An isoleucine on a loop of the ribosomal silencing factor RsfS, from Verrucomicrobiota, sits where three loops of an antibody Fv converge. Beside it lies a largely hydrophobic patch of strand residues, and around it are a few acidic side chains and a tryptophan. Every structure and effect described here comes from computational prediction, and real binding may differ.

Target sequence: MGPEAEIVMSEDQTEKMLRSCCEALNSKKAEDIKILKMGDMCSIADYFIIATGTSQPHLKALNRSLEASLKDIGAELLGKERYRPSDWAVTDAIDVVIHVFSREAREFYALESLWKDAESLDVSQFLNQEDAVSSEA

Starting Fv: VH: EVQLVQSGAEVKKPGSSVKVSCKASGGTLRNDTVSWVRQAPGQGLEWMGGIVVLFLTTNYAQKFQGRVTITADESTSTAYMELSSLRSEDTAVYYCARDSIPLNENTSSWGQGTLVTVSS VL: NFMLTQPHSVSESPGKTVTISCTRSSGSIGRYDVYWYQQRPGSAPTTVIYRNNKRPSGVPDRFSGSIDSSSNSASLTISGLKTEDEADYYCQSKDLRRLLVVFGGGTKLTVL

A model of the two together, with the target as the first chain:
Amino acid sequence: MGPEAEIVMSEDQTEKMLRSCCEALNSKKAEDIKILKMGDMCSIADYFIIATGTSQPHLKALNRSLEASLKDIGAELLGKERYRPSDWAVTDAIDVVIHVFSREAREFYALESLWKDAESLDVSQFLNQEDAVSSEA
Amino acid sequence: EVQLVQSGAEVKKPGSSVKVSCKASGGTLRNDTVSWVRQAPGQGLEWMGGIVVLFLTTNYAQKFQGRVTITADESTSTAYMELSSLRSEDTAVYYCARDSIPLNENTSSWGQGTLVTVSS
Amino acid sequence: NFMLTQPHSVSESPGKTVTISCTRSSGSIGRYDVYWYQQRPGSAPTTVIYRNNKRPSGVPDRFSGSIDSSSNSASLTISGLKTEDEADYYCQSKDLRRLLVVFGGGTKLTVL
């Protein structure tokens, strides 16, 4: 298998992950879903997905839905040390890292400003038309 | 440049645990990955595990899975490695090493090492 | 997983060039980035090559790294050898995304 075939296979799985995560977040009513394509500026991921939840139970539901959806497509997830009580949950799927914040935490940590040069992708690329309309878009 | 300063040498009994600290000076670890590497007397470098400090996500070498815990405290710019159920073959110098997450320049650096001696 | 094999020792005279090999046992050497570290006795390692062939600030340009897919190996080349280059050298295959690291066994460089 050559390098070009490996790249294509990797991009296919990455697109599956992006679609799976966006669908999971959208179905659970996450707010302000943003996708950053990291390119060559980040050593630990190709994409960040950033979304907002409205309460602690909502953040937990979003995180559970992401993990379940990613496992359903065979994605590998890294483990975590015990996370401090916070309004920021991370799901690390190697090439795609998903961040779910409360609104206040999202503004405070300003992860989007740190990576302001990254290309932003429209979440609608990864949703079907019916889901995008019904999910409050 | 960011310098890594580790806690001092320790002498431990078999069966106990050790927790080694690794503190950033002249900067922060927030946007870094930190690895823990050990070196037994006269031996090579052996990777134990790592943590993405910003995300607190971890991975461990299979040999140490279940015995090692790597943590970080962003507020103090300090990473920790705790090794439990110590045995005499765990006698080694333990190093922390960092890599930056933003790919600007190579910002890799190593702590000075912490000697842990396990003796009965 | 895989192993990285280095020669146990190499030696060469001041002013000459030495190459230290690092051969991957299974899977492609190009799959992950290769780093090289220098360790002098009693000291912590220092990075001399990162991401296959790049030098950190302060490392002399006589240090270079390369990848050879046909032999499934990486190489550290040191030209214009100096006595201060005498040290142990370790290769490392590193995937920061998975936090996975494999070290080679190390090579003792003697400058005669």

Binder residues carry H: or L: for the heavy or light chain, and target residues have no prefix. Numbering runs sequentially along each chain.

That isoleucine is Ile44. In the starting design it meets H:Phe55 of CDR-H2, H:Ile101 of CDR-H3 and L:Arg97 of CDR-L3. Each variant is made from, and compared with, the best design so far, called the incumbent.

Glutamine in place of H:Phe55 is predicted to weaken binding severely. The phenyl ring rests against Ile44, Phe48, Val90, Val97 and His99, and with glutamine the Fv cannot be placed reliably. A polar amide is probably a poor match for such a greasy pocket.

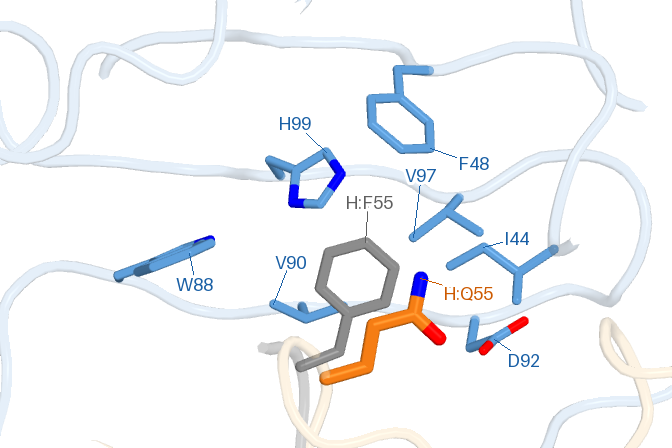
Glutamine in place of H:Phe55, laid onto the earlier pose near Ile44, Phe48 and Val97, with the old side chain gray, the new one orange and target residues blue. The close-ups each come from a single predicted structure, whose polar contacts are dashed; only those that persist from model to model count as bonds in the text.

With tyrosine in place of L:Arg98, in CDR-L3, the Fv is expected to be a weaker binder. The arginine forms a salt bridge with Glu76 and leans on Ile94. The variant's pose is uncertain, but losing the positive charge is a plausible cause.

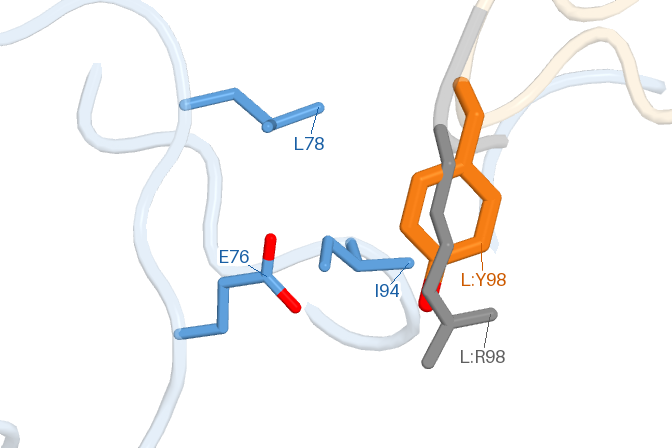
Tyrosine in place of L:Arg98, with Glu76, Leu78 and Ile94.

Tryptophan in place of H:Asn31, in CDR-H1, leaves predicted binding about the same. Asparagine only grazes Leu114, whereas the indole spreads over Leu111, Leu114 and Trp115. Contacts with Leu78 and Asp40 appear elsewhere, but H:Pro102 leaves Trp115, so gains and losses may cancel. The change is not kept.

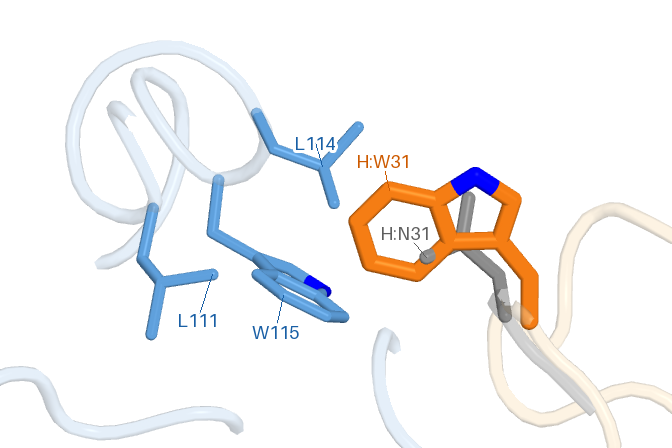
Tryptophan in place of H:Asn31, with Leu111, Leu114 and Trp115.

Methionine in place of H:Ile101 makes little difference to the modelled interface. It retains the hydrogen bonds to Ser43 and the contact with Ile44, though not the one with Trp115. Those bonds use the binder's backbone, which may be why another hydrophobic side chain serves. Isoleucine stays.

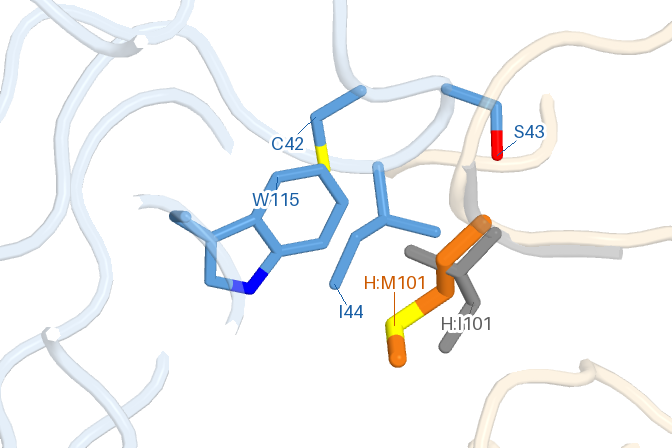
Methionine in place of H:Ile101, with Ser43, Ile44 and Trp115.

Histidine in place of L:Arg98 is predicted to impair binding greatly, and no dependable pose emerges. Histidine is shorter than arginine and mostly neutral, so, like tyrosine, it probably cannot replace the salt bridge to Glu76.

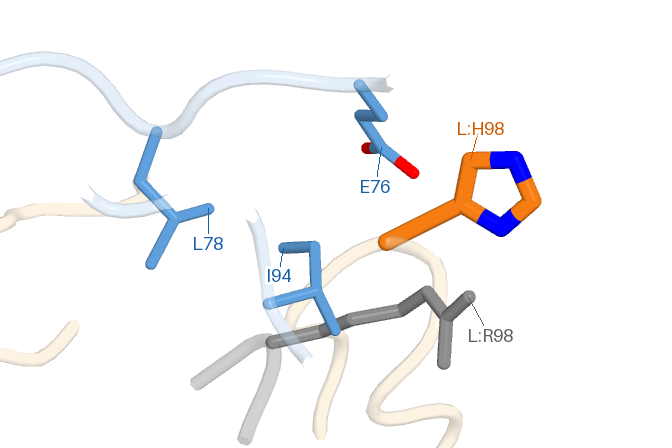
Histidine in place of L:Arg98, laid onto the earlier pose beside Glu76, Leu78 and Ile94.

With lysine in place of H:Pro102, in CDR-H3, the modelled interface improves. Proline touches only Trp115, while lysine lies along both Leu114 and Trp115 and donates a hydrogen bond to the Leu114 backbone. H:Asn31 also settles against Leu114, and H:Leu103 against Asp40. A long hydrocarbon stem with a polar tip seems to suit this edge of the site, and the variant becomes the incumbent.

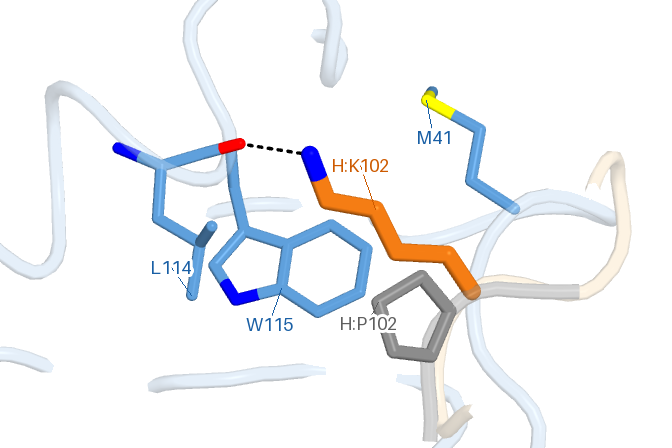
Lysine in place of H:Pro102, with Met41, Leu114 and Trp115.

A variant with lysine in place of both H:Ile101 and H:Leu103, plus tyrosine in place of L:Arg31 in CDR-L1, is expected to be a much weaker binder. H:Lys101 holds on to Ser43 but loses Ile44. H:Lys103 gives up leucine's packing against Asp40 and Met41, along with the backbone hydrogen bond to Met41. Between them, H:Lys102 lets go of Leu114 and Trp115.

The tyrosine reaches Pro3 and Ile7, where arginine only brushed Glu6, and CDR-H2 gains backbone hydrogen bonds, but these do not compensate. Three consecutive lysines may unsettle CDR-H3, although no single change can be blamed. None is kept.

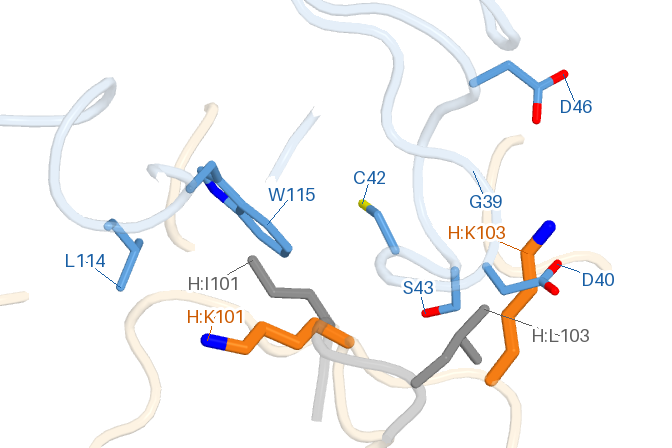
Lysine in place of H:Ile101 and H:Leu103, with Asp40, Cys42, Ser43 and Trp115.

Alanine in place of L:Arg97 is predicted to weaken binding. Arginine runs past Ile44 and Ala45 to form salt bridges with Asp46 and Asp95. Alanine touches Ile44 and Ile94 and makes a backbone hydrogen bond with Ser43, which apparently cannot make up for the lost charge pairing.

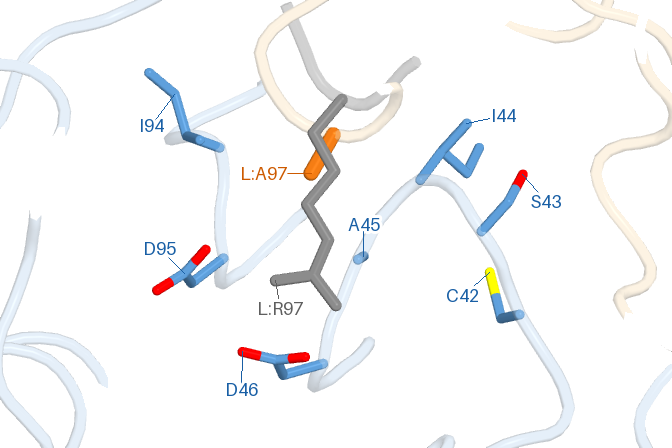
Alanine in place of L:Arg97, with Ser43, Ile44, Asp46 and Asp95.

Predicted binding holds steady with leucine in place of H:Phe55. In this incumbent the ring contacts Ile44, Phe48, Trp88 and His99. Leucine contacts Ile44, Val90 and Val97, and keeps the backbone hydrogen bond to Arg84. Set beside glutamine, this suggests that the pocket needs hydrophobic bulk more than aromaticity. The incumbent retains phenylalanine.

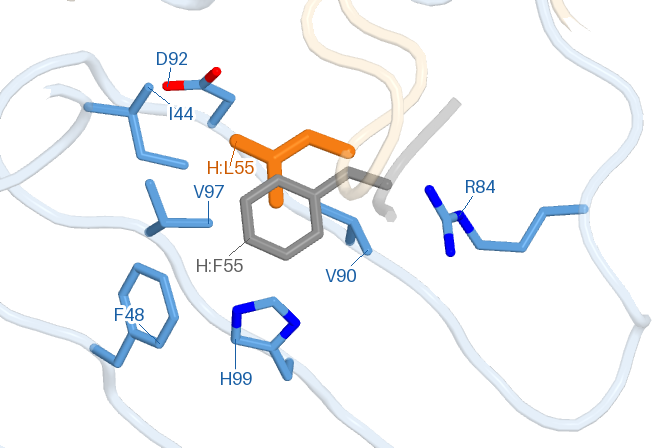
Leucine in place of H:Phe55, with Ile44, Phe48, Val90 and Val97.

With serine in place of L:Arg97, the modelled interface deteriorates sharply. The salt bridges to Asp46 and Asp95 vanish, and serine scarcely reaches Ile94. The Fv also shifts on the target, and H:Arg30 loses its hydrogen bond to the Tyr109 backbone. The light-chain arginine may therefore help set the orientation of the whole binder.

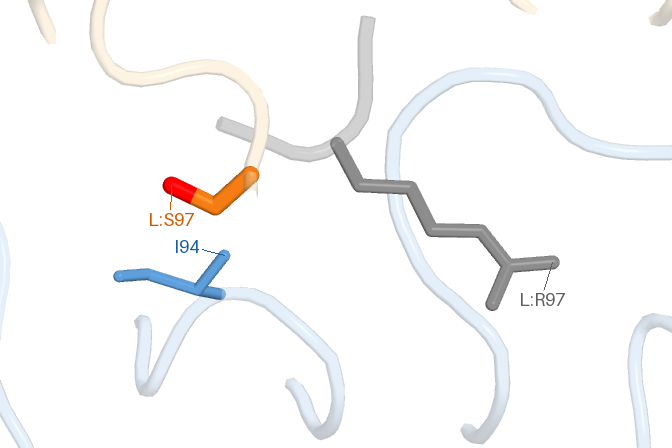
Serine in place of L:Arg97 near Ile94, with the old binder laid onto the new pose.

Isoleucine in place of H:Thr33, in CDR-H1, has no clear effect on predicted binding. It turns a glancing touch on Ile44 into real packing, while L:Leu96 loses contact with Ser43. The trade appears even, and threonine remains.

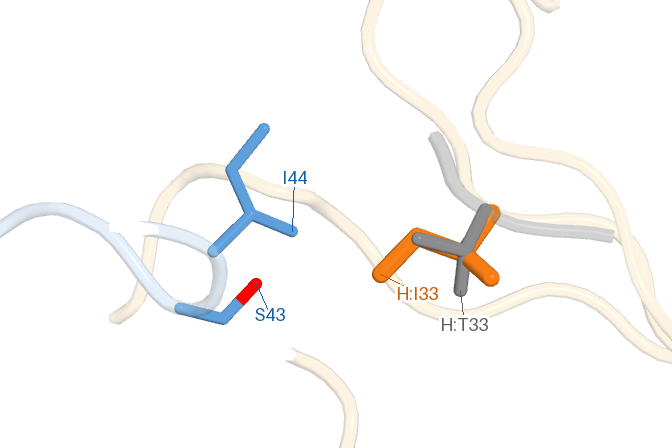
Isoleucine in place of H:Thr33, with Ser43 and Ile44.

Tyrosine in place of L:Arg97 is expected to give a far weaker binder, and its position on the target is unresolved. Small, polar and aromatic replacements all fall short here, which points to a need for arginine's charge and reach.

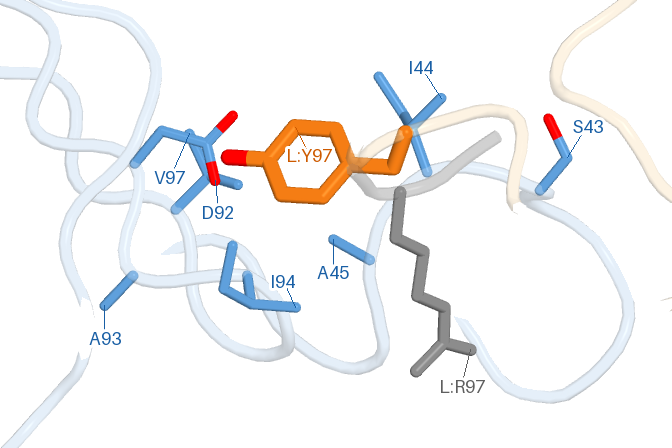
Tyrosine in place of L:Arg97, laid onto the earlier pose near Ile44, Ala45 and Ile94.

With serine in place of H:Asn31, predicted binding is essentially unchanged. Serine makes only faint contact with Leu114, where asparagine packed, and H:Lys102 stops packing there too. CDR-H2 may offset this by reaching Trp115 and forming backbone hydrogen bonds with Gly79 and Glu81. The incumbent stands.

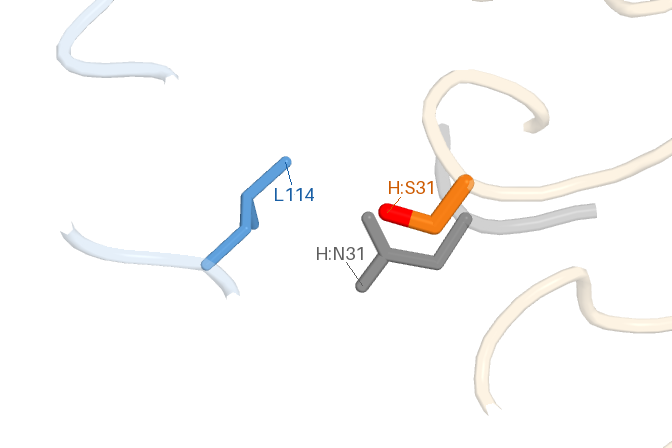
Serine in place of H:Asn31, beside Leu114.

Leucine in place of H:Asn31 is predicted to strengthen binding. Both side chains rest on Leu114, but leucine offers it a nonpolar partner. Elsewhere, H:Thr57 and L:Leu99 meet Leu78 and H:Thr58 bonds to the Gly79 backbone, while H:Lys102 no longer packs against Leu114. Since tryptophan brings no gain in the starting design, fit may matter as much as hydrophobicity. This variant is the new incumbent, carrying H:Leu31 and H:Lys102.

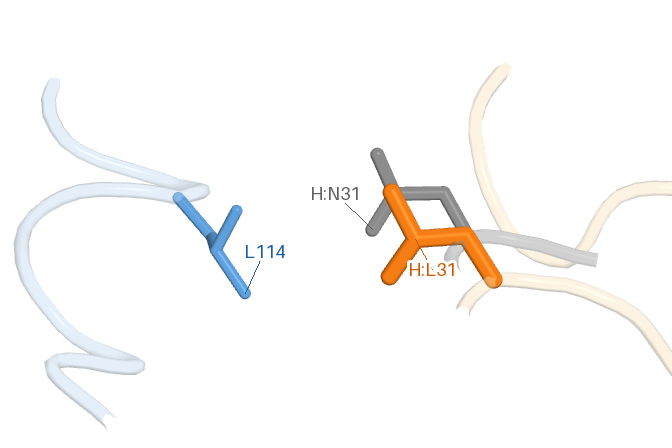
Leucine in place of H:Asn31, beside Leu114.

Leucine in place of H:Arg30, next door in CDR-H1, is predicted to impair binding. Arginine only skims Tyr109 and Leu114 in this incumbent, and leucine skims Arg84 and Leu114, so local contacts explain little. Farther off, CDR-H2 gains contacts with Phe48 and Arg84, but H:Val52 loses Ile44, H:Phe55 loses Trp88 and H:Ser100 loses a hydrogen bond to Ser43. The cost may be indirect, and arginine stays.

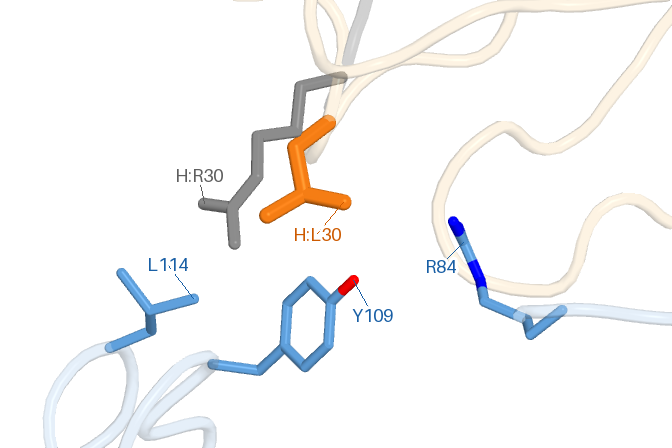
Leucine in place of H:Arg30, with Arg84, Tyr109 and Leu114.

With tyrosine in place of H:Phe55, isoleucine in place of H:Asn59 and aspartate in place of L:Leu96, the modelled interface improves. Tyrosine fills the same pocket as phenylalanine, without the Trp88 contact or the backbone hydrogen bond to Arg84. H:Ile59, also in CDR-H2, drops asparagine's contact with Leu78 and finds no steady partner. In CDR-L3, position 96 stays peripheral, brushing Ile94 instead of Ser43 and Ile44.

Around them, H:Leu56 gains Tyr83, H:Thr57 forms a hydrogen bond to Asp92 and L:Arg97 meets Glu76, while H:Leu54 leaves Trp88 and the bonds from H:Thr58 to Gly79 and H:Ser100 to Ser43 lapse. The benefit cannot be assigned to any one change, and all three pass into the incumbent.

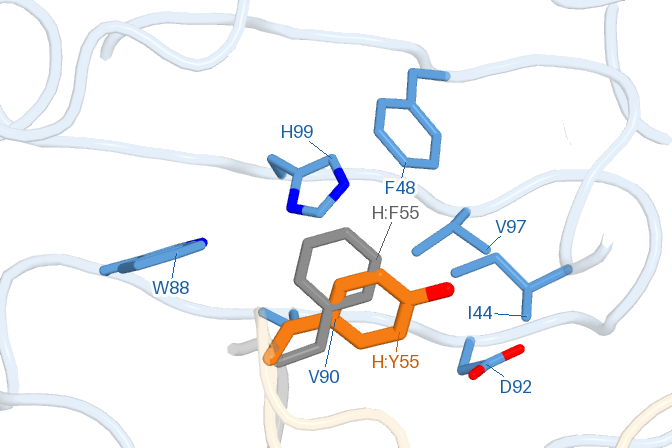
Tyrosine in place of H:Phe55, with Ile44, Phe48, Val90, Asp92, Val97 and His99.

Lysine in place of L:Arg98 is expected to make a weaker binder. In this incumbent the CDR-L3 arginines have exchanged their starting partners, so L:Arg97 pairs with Glu76 and L:Arg98 with Asp46 and Asp95. Lysine preserves the aspartate salt bridges and the Ile44 contact, but loses Ala45 and Ile94. Packing against Phe48, Tyr83 and Glu76 also slips elsewhere. Charge alone seems insufficient, perhaps because arginine's broad, flat tip fills the space better.

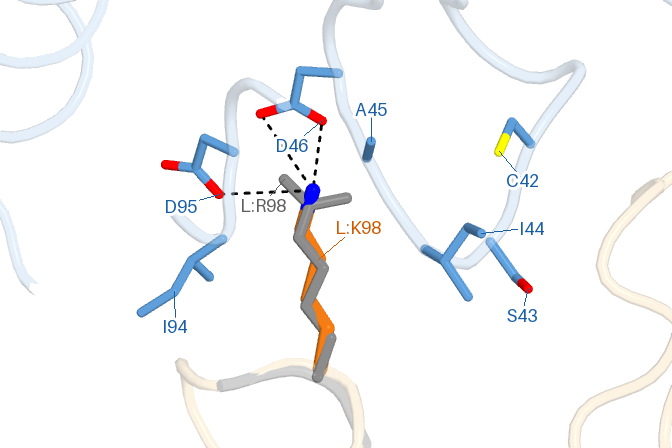
Lysine in place of L:Arg98, with Ile44, Ala45, Asp46, Ile94 and Asp95.

The best design overall therefore carries H:Leu31, H:Tyr55, H:Ile59, H:Lys102 and L:Asp96, and is predicted to bind far more strongly than the start, in a confidently modelled pose.

Final Fv: VH: EVQLVQSGAEVKKPGSSVKVSCKASGGTLRLDTVSWVRQAPGQGLEWMGGIVVLYLTTIYAQKFQGRVTITADESTSTAYMELSSLRSEDTAVYYCARDSIKLNENTSSWGQGTLVTVSS VL: NFMLTQPHSVSESPGKTVTISCTRSSGSIGRYDVYWYQQRPGSAPTTVIYRNNKRPSGVPDRFSGSIDSSSNSASLTISGLKTEDEADYYCQSKDDRRLLVVFGGGTKLTVL

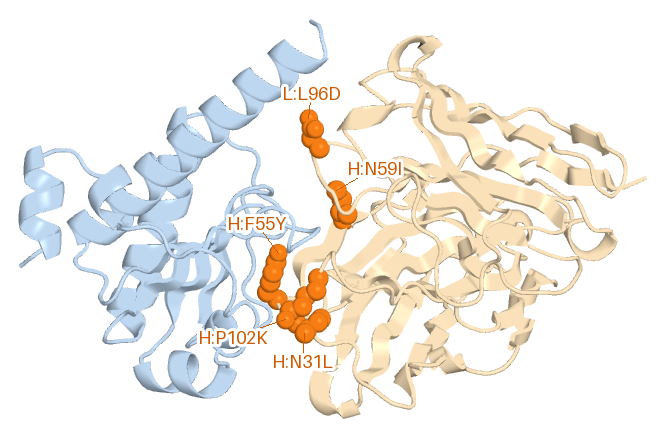
The whole final complex, with the target pale blue, the binder pale orange and the side chains that differ from the start as orange spheres.

The predictions favor a binder that surrounds Ile44 with nonpolar contacts and pairs with the acids beside it. Heavy-chain position 55 needs hydrophobic bulk for the pocket lined by Phe48, Val90, Val97 and His99. Phenylalanine and leucine do about equally well there, and tyrosine belongs to the best combination. Light-chain positions 97 and 98 both favor arginine, facing Asp46, Asp95 and Glu76.

In CDR-H3, the favored pattern is isoleucine or methionine at 101 and leucine at 103, with their backbones bonded to Ser43 and Met41, and lysine at 102 reaching Leu114 and Trp115. In CDR-H1, leucine at 31 suits Leu114, and arginine is preferred to leucine at 30. The predictions argue against glutamine in the pocket, against replacing either CDR-L3 arginine (even with lysine at 98) and, less certainly, against a run of lysines across CDR-H3.